Substitutions in a minibinder against a PadR domain

The target was the transcription regulator PadR N-terminal domain-containing protein from a Thermoprotei archaeon.

Target sequence: MVAMVKPREMLRILVLSVIATGEAHGYEVRNRISQLTEEQVKLSPGILYPLLLILRREGLIEVVKEYKEGRRKKVYRLTLKGREYLTPRLPIVVRTLRRVADFLERVHELLEEGESAEAAYREILLHEREVLLDLKKRIERRIEAIDQLVSGEE

Starting binder sequence: NEELDRLFAKLEALMYAPWNDENIERYRELAREMERFLREAGDGELSDEEREMVEEAIANIEAAIEAYENGDF

Predicted structure:
């Protein structure tokens, strides 16, 4: 299956993963993401709190404590359904991020060497080619596995 | 509940939309729609948890609108 990782899906996976490492209030989720990204990513409350509500409604997280002090301070925990959601998706996201990071590192090296825009564009094409070849290999393995299953014995 | 699914799908679409006057008006409309939904729901039509989630969604929308209007978005 061709994995399409949308920015919205990556954000969902990030929030769920943070909650998976420990029960958290909404503001703690925000702080953990900020700390994880060395303050480079700050998730706005206008996105985070509706997202938490959506994930809760989908059954991926649940409220385990609610404090009356101040504004609604709900403590969230990942559910079993949430773990089942993350498990097959995390490896795909990790692989995608690694390929993007490798590509960006290579572009950085080219820019430090003073390489032309043509050379930088060539690296973009080579990266895309690597991604397509990996996808092709995975598709071929899947087809071969299916063929073995439906062929049965000989 | 189909209507609840529809309302939350709208919330999800709007939360990722650009912050501008047009989309803030759509947020206001969604909050009003959710308020009507709560008023028109009969006894036992919504669980306590479902009702609380809609109330929280409305509060989140109203907080976001206020922040936008004050320039704190």

All structures and effects on binding were predicted by computer, and none was measured.

The first candidate carried p.Phe8His and p.Glu12Leu in the binder's first helix. Phe8 had rested against target Leu53 and Arg57, and Glu12 against target Ile54, near the like-charged Glu58. The pair was predicted to diminish binding greatly, and the starting design remained the incumbent. No reliable complex emerged. Polar histidine may have suited the leucine surface poorly, though either substitution could have been responsible.

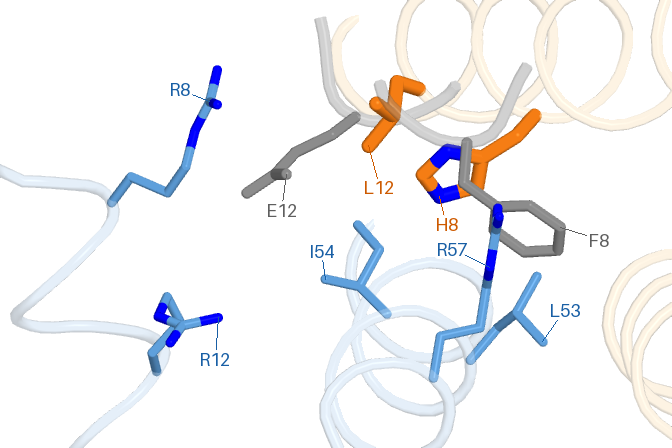
Substitutions p.Phe8His and p.Glu12Leu near target Arg8, Arg12, Leu53, Ile54 and Arg57, with old side chains gray, new ones orange and target residues blue. The close-ups each come from a single predicted structure, whose polar contacts are dashed; a bond that most other predictions lack is treated as absent in the text.

In the binder's third helix, p.Glu49Ser and p.Glu56Gln replaced glutamates that formed salt bridges with target Arg56; Glu56 also reached target Lys74 and Leu53. Together they were predicted to diminish binding. Ser49 only grazed the arginine, while Gln56 stayed against the leucine and hydrogen-bonded to the lysine. Neutral side chains probably compensated poorly for lost charge pairing on this basic patch.

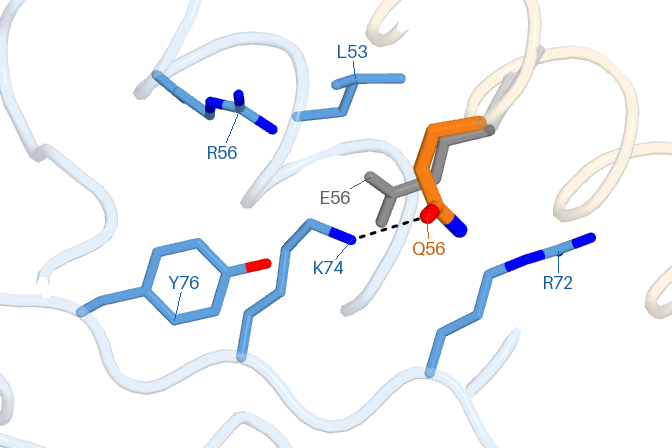
Substitution p.Glu56Gln with target Leu53, Arg56 and Lys74.

Next came p.Tyr16Ala and p.Glu49Ala. Binder Tyr16 had leaned on target Arg8 and Leu11, and binder Glu49 had paired with target Arg56. Predicted binding diminished sharply, and the binder could not be placed with confidence. Alanine offers neither a broad ring nor a charge, so the candidate plausibly lost support in separate parts of the interface at once.

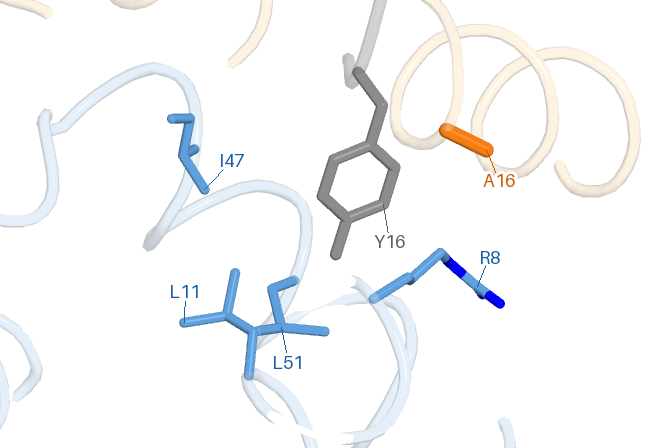
Substitution p.Tyr16Ala with target Arg8, Leu11, Ile47 and Leu51.

Another candidate combined p.Glu12Leu with p.Met15Ala. Binder Glu12 had touched target Ile54, and binder Met15 had covered target Ile47, Pro50 and Leu51. This combination was predicted to diminish binding. Leu12 kept the Ile54 contact, but Ala15 merely brushed Ile47 and Pro50. A methyl group was probably too small for that hydrophobic patch, although the lost charge at binder position 12 may also have mattered.

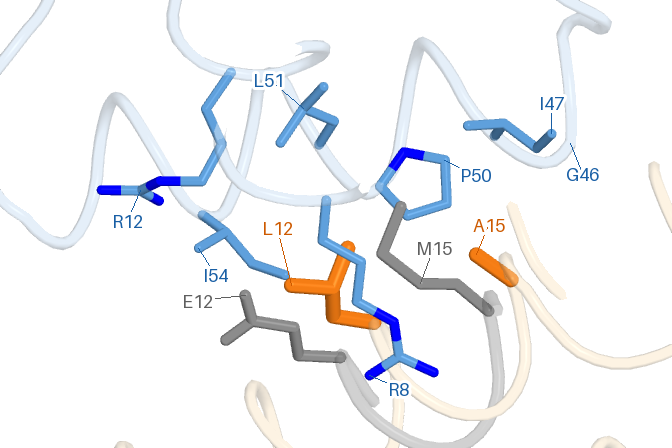
Substitutions p.Met15Ala and p.Glu12Leu with target Ile47, Pro50, Leu51 and Ile54.

The substitutions p.Leu11Pro and p.Glu56Val removed a binder leucine lying against target Pro50 and the glutamate bridging target Arg56 and Lys74. They were predicted to diminish binding severely, and no dependable arrangement was found. Proline lacks the backbone NH that a helix needs, and valine cannot pair with a charge, so either could have done the damage.

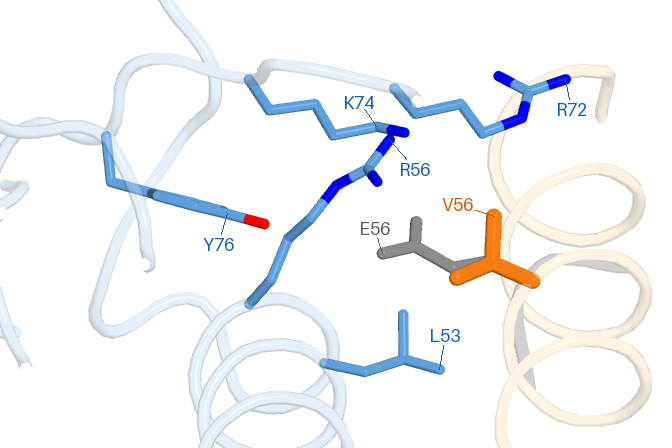
Substitution p.Glu56Val, laid onto the earlier design's pose, with target Leu53, Arg56 and Lys74.

With p.Leu4Ala and p.Met15Ile, the binder's first helix changed where Leu4 had met target Arg57 and where Met15 had covered target Ile47, Pro50 and Leu51. The candidate was predicted to boost binding and became the incumbent, carrying both substitutions forward. Ala4 hardly reached the arginine, and Ile15 sat against Pro50 and Leu51. Elsewhere, binder Glu12 gained a salt bridge with target Arg12, while binder Asn60 met target Pro50 and hydrogen-bonded to the backbone of target Tyr49. The smaller residue at 4 or the branched one at 15 may have let the binder settle more snugly.

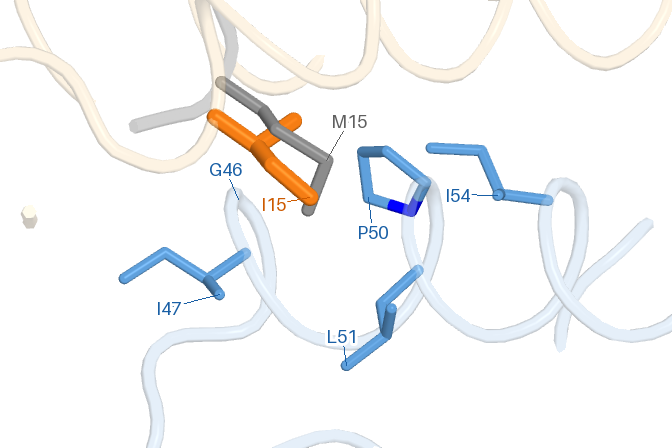
Substitution p.Met15Ile with target Ile47, Pro50, Leu51 and Ile54.

On this incumbent, p.Asp5Asn altered the binder's salt-bridge partner for target Arg57, and p.Tyr27Lys replaced a second-helix residue that skimmed target Gly46. Predicted binding was essentially unchanged, so neither was kept. Asn5 hydrogen-bonded to the arginine, and Lys27 made no lasting contact. Binder Phe8 and Ile15 also reached target Ile54 and Ile47, respectively. A neutral hydrogen bond seemed an adequate substitute here.

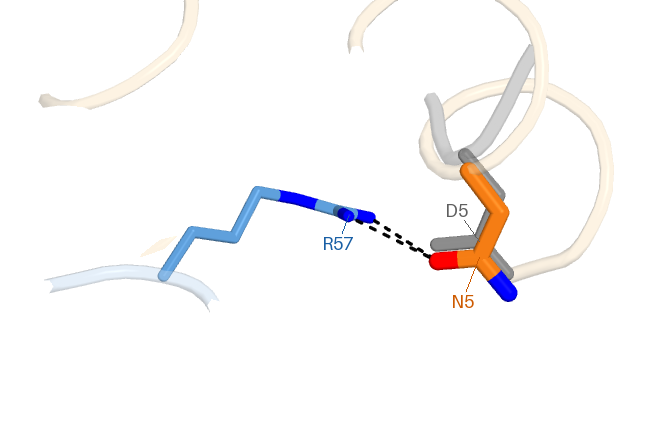
Substitution p.Asp5Asn with target Arg57.

The following candidate paired p.Glu52Asp with p.Met53Phe. Binder Glu52 had bridged target Arg56 and Lys74, and binder Met53 had lain across target Leu53, Arg56 and Arg57. The prediction showed no appreciable change in binding, and the incumbent stood. The shorter Asp52 lost steady contact, while Phe53 kept the methionine's partners. Binder Glu49 lost its salt bridge and Asn60 left target Tyr49, but binder Glu50 picked up target Arg57. That new pairing or the larger ring may have offset the losses.

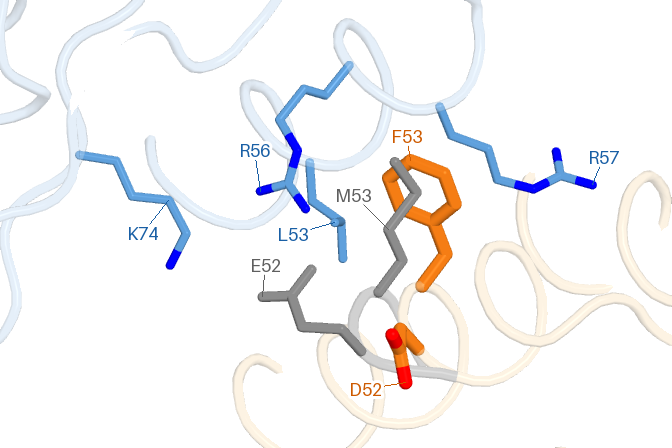
Substitutions p.Met53Phe and p.Glu52Asp with target Leu53, Arg56, Arg57 and Lys74.

Then p.Met53Phe was joined by p.Phe8Val, changing binder residues that shared target Leu53 and Arg57. This pairing was predicted to diminish binding greatly. Val8 reached only Arg57, and Phe53 no longer met target Arg56. Salt bridges from binder Glu49 and Glu52 were lost, as was the hydrogen bond from binder Asn60. Since Phe53 had been tolerated in the previous candidate, the small valine was the likelier cause.

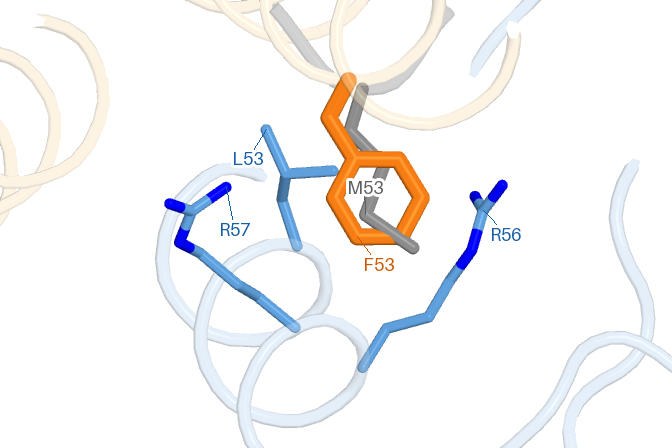
Substitution p.Met53Phe with target Leu53, Arg56 and Arg57.

The substitutions p.Phe8Asn and p.Tyr16Trp changed binder rings that had rested on target Leu53 and Arg57, and on target Arg8, respectively. Binding was predicted to diminish steeply, with no credible docking. Asparagine, like histidine earlier, put a polar group where phenylalanine had covered a leucine, though the bulk of Trp16 could also have interfered.

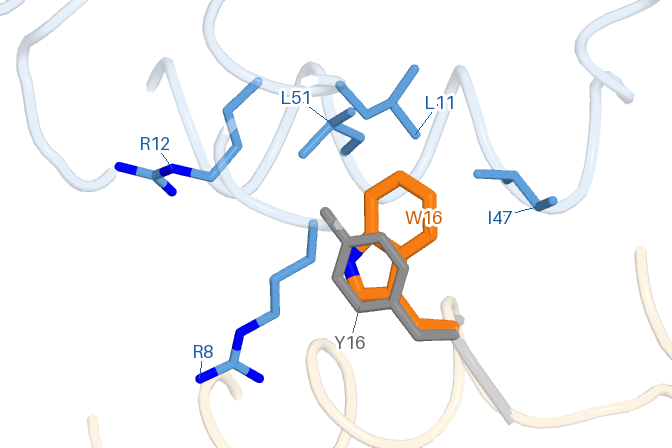
Substitution p.Tyr16Trp, laid onto the earlier design's pose, with target Arg8, Leu11 and Arg12.

Larger aromatics came with p.Phe8Trp and p.Met53Tyr, again at the binder positions flanking target Leu53 and Arg57. They were predicted to diminish binding. Trp8 added target Ile54 to its contacts and Tyr53 kept the methionine's, but binder Glu49 and Glu52 lost their salt bridges. The extra bulk may have displaced the third helix from its charged partners.

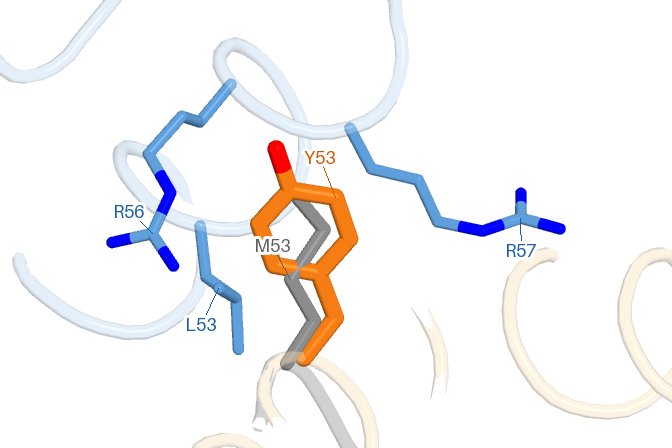
Substitution p.Met53Tyr with target Leu53, Arg56 and Arg57.

Next, p.Glu12Leu accompanied p.Asn60Lys. In the incumbent, binder Glu12 paired with target Arg12 and touched Ile54, while binder Asn60 lay against target Tyr49 and Pro50, hydrogen-bonding to the tyrosine's backbone. Predicted binding diminished drastically, and the complex was left uncertain. Removing an acid and adding a base probably made the binder a poorer match for this arginine-rich surface.

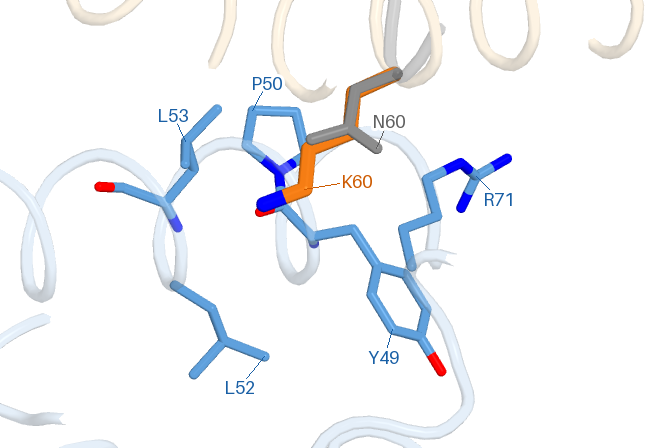
Substitution p.Asn60Lys, laid onto the earlier design's pose, with target Tyr49, Pro50, Leu53 and Arg71.

Tryptophans entered the binder's third helix through p.Glu49Trp and p.Ala59Trp. Glu49 had paired with target Arg56, and Ala59 had just reached target Arg71. The candidate was predicted to leave binding about the same and was set aside. Trp49 lay against Arg56, and Trp59 against target Arg71 and Arg72, while binder Glu52 lost target Lys74 and binder Asn60 lost its hydrogen bond. Aromatic rings can associate favorably with arginines, which perhaps balanced the losses.

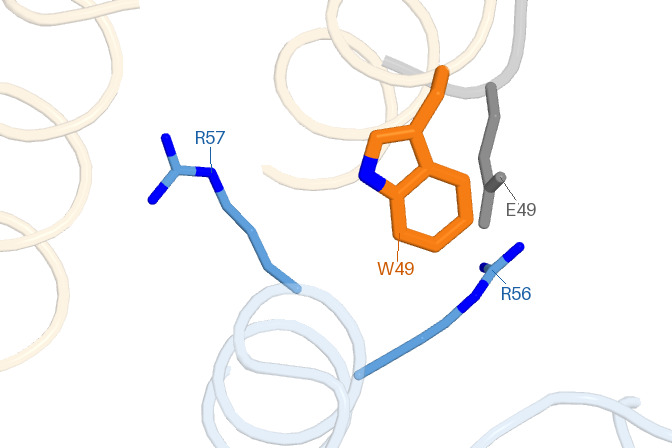
Substitution p.Glu49Trp with target Arg56 and Arg57.

The pair p.Glu12Trp and p.Glu49Gln removed the binder's salt bridges to target Arg12 and Arg56 at those positions. A large drop in binding was predicted. Trp12 spread over target Arg8, Arg12, Leu51 and Ile54, Gln49 scarcely met Arg56, and binder Asn60 lost its hydrogen bond. Broader contact apparently could not replace charge pairing. Because position 49 had just tolerated a neutral residue, suspicion fell more on position 12.

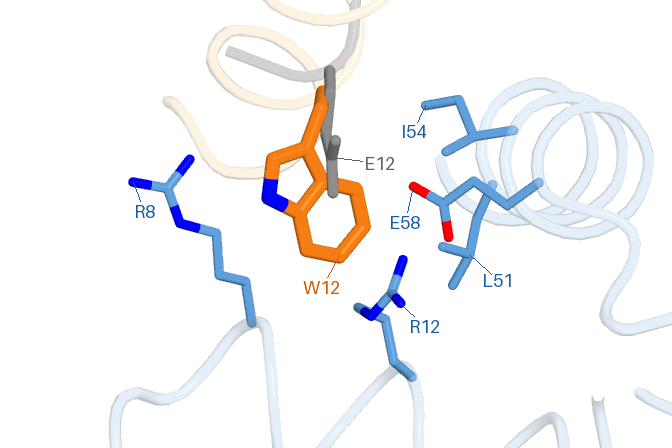
Substitution p.Glu12Trp with target Arg8, Arg12, Leu51, Ile54 and Glu58.

Another candidate carried p.Asp5Arg and p.Glu56Tyr. Binder Asp5 had paired with target Arg57, and binder Glu56 with target Arg56 and Lys74 while touching Leu53. These were predicted to diminish binding heavily, and no trustworthy complex resulted. Arg5 would have faced a like charge, a harsher change than the earlier asparagine, and Tyr56 would have put a bulky neutral ring between basic residues.

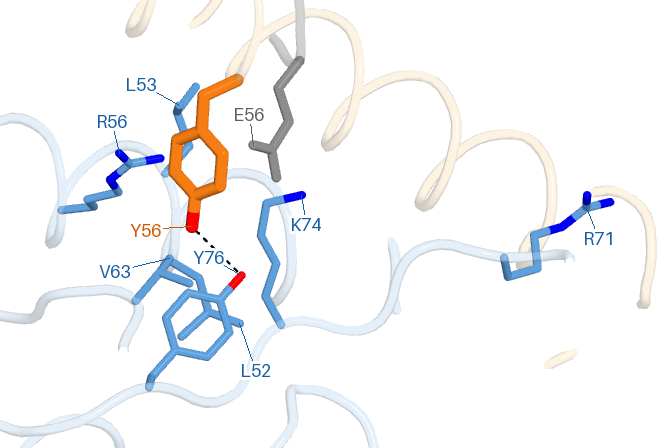
Substitution p.Glu56Tyr with target Leu53, Arg56, Lys74 and Tyr76.

The chemically conservative p.Glu12Asp and p.Glu56Gln altered the binder's partners for target Arg12 and for target Arg56 and Lys74. Binding was predicted to diminish. Asp12 stayed on target Ile54 but paired with target Arg8 instead, and Gln56 retained only target Leu53. Every candidate lacking Glu56 had fared worse, suggesting that its charge mattered, although it was never changed alone.

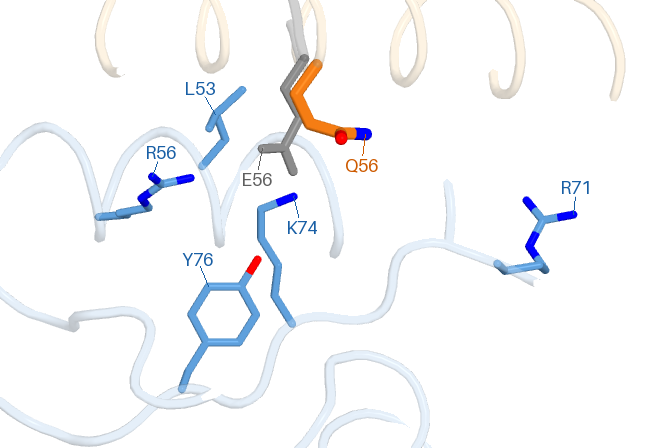
Substitution p.Glu56Gln with target Leu53, Arg56 and Lys74.

Further along the binder's third helix, p.Ala57Gly and p.Ala64Asn replaced alanines that lightly touched target Leu53 and Gly46, respectively. The pair was predicted to boost binding, and both passed into a new incumbent. Gly57 still only skimmed the leucine, whereas Asn64 settled against Gly46 and hydrogen-bonded to its backbone; binder Asn60 gave up its own hydrogen bond. Glycine leaves its backbone accessible to an amide side chain, which offered a plausible explanation, though extra room from Gly57 may have contributed.

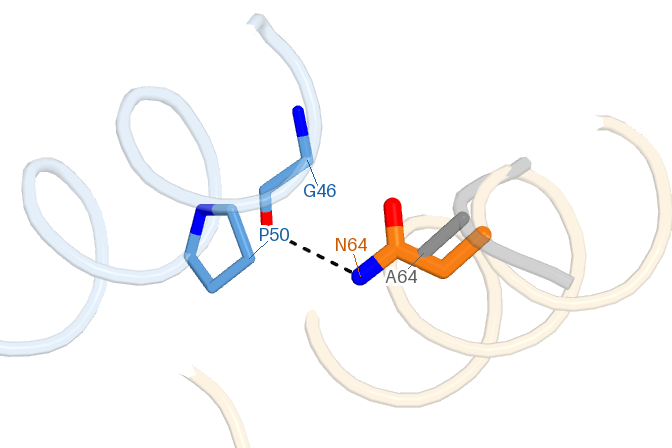
Substitution p.Ala64Asn with target Gly46 and Pro50.

Then p.Trp19Ser replaced a binder loop residue that covered target Gly46, and p.Gly57Ile changed the glycine beside target Leu53. Predicted binding diminished greatly. Ser19 had no stable contact. Ile57 pressed against Leu53, while binder Phe8 moved from that leucine to target Ile54, binder Glu56 lost target Arg56, and binder Asn60 left target Tyr49. The isoleucine may have wedged the surfaces apart, and losing the tryptophan probably uncovered the target's glycine.

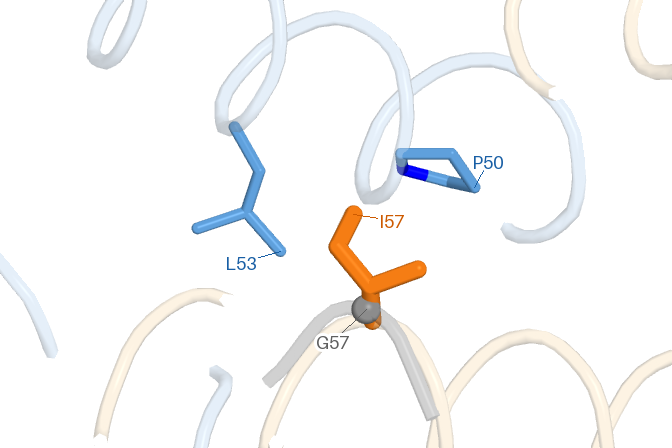
Substitution p.Gly57Ile with target Pro50 and Leu53.

The substitutions p.Ala4Met and p.Asn60Leu changed a binder residue that grazed target Arg57 and another that lay against target Tyr49 and Pro50. Binding was predicted to stay much the same, and the incumbent was retained. Met4 rested on the arginine, and Leu60 kept the asparagine's partners while adding target Leu53. The backbone of binder Asn1 hydrogen-bonded to target Arg57, and binder Phe8 reached target Ile54. The added contacts did not explain why no gain followed.

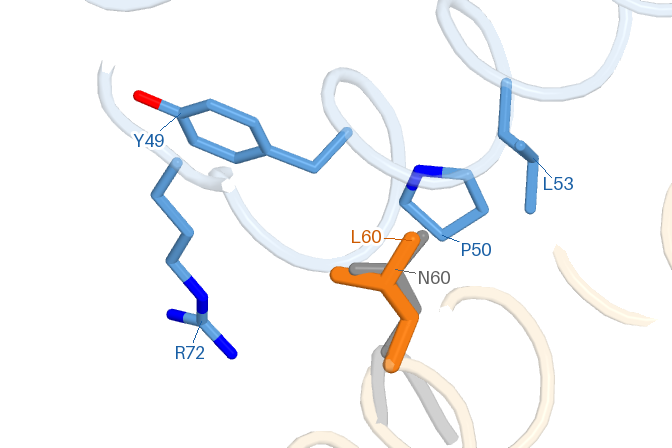
Substitution p.Asn60Leu with target Tyr49, Pro50 and Leu53.

The best design overall carried p.Leu4Ala, p.Met15Ile, p.Ala57Gly and p.Ala64Asn. It had a confidently modelled interface, and its substitutions together were predicted to boost binding greatly over the start.

Final binder sequence: NEEADRLFAKLEALIYAPWNDENIERYRELAREMERFLREAGDGELSDEEREMVEEGIANIEANIEAYENGDF

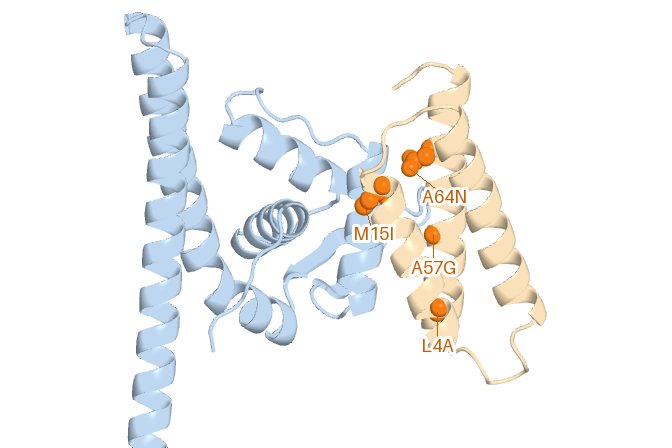
The final complex, with the target pale blue, the binder pale orange and side chains differing from the start as orange spheres.

Since substitutions always came in pairs, preferences at single positions remained inferences. The predictions favored close-fitting hydrophobic side chains over the target helix bearing Pro50, Leu51 and Leu53, supplied by binder Phe8, Leu11, Ile15 and Met53. Binder Tyr16 lay against target Arg8, and binder Trp19 and Asn64 met target Gly46, the asparagine bonding to its backbone. A very small residue was favored at binder position 57.

Around this core, the predictions favored acids facing the target's basic residues, especially binder Glu12 for target Arg12 and binder Glu56 for target Arg56 and Lys74. Binder Asp5, Glu49 and Glu52 added salt bridges but appeared more replaceable, and binder positions 4 and 60 accepted larger or more hydrophobic residues. The changes the predictions argued against were new positive charges at binder positions 5 and 60, proline within the first helix, loss of Glu12 or Glu56, shrinking the residues at 15, 16 or 19, bulk at 57, and smaller, more polar or larger replacements for Phe8.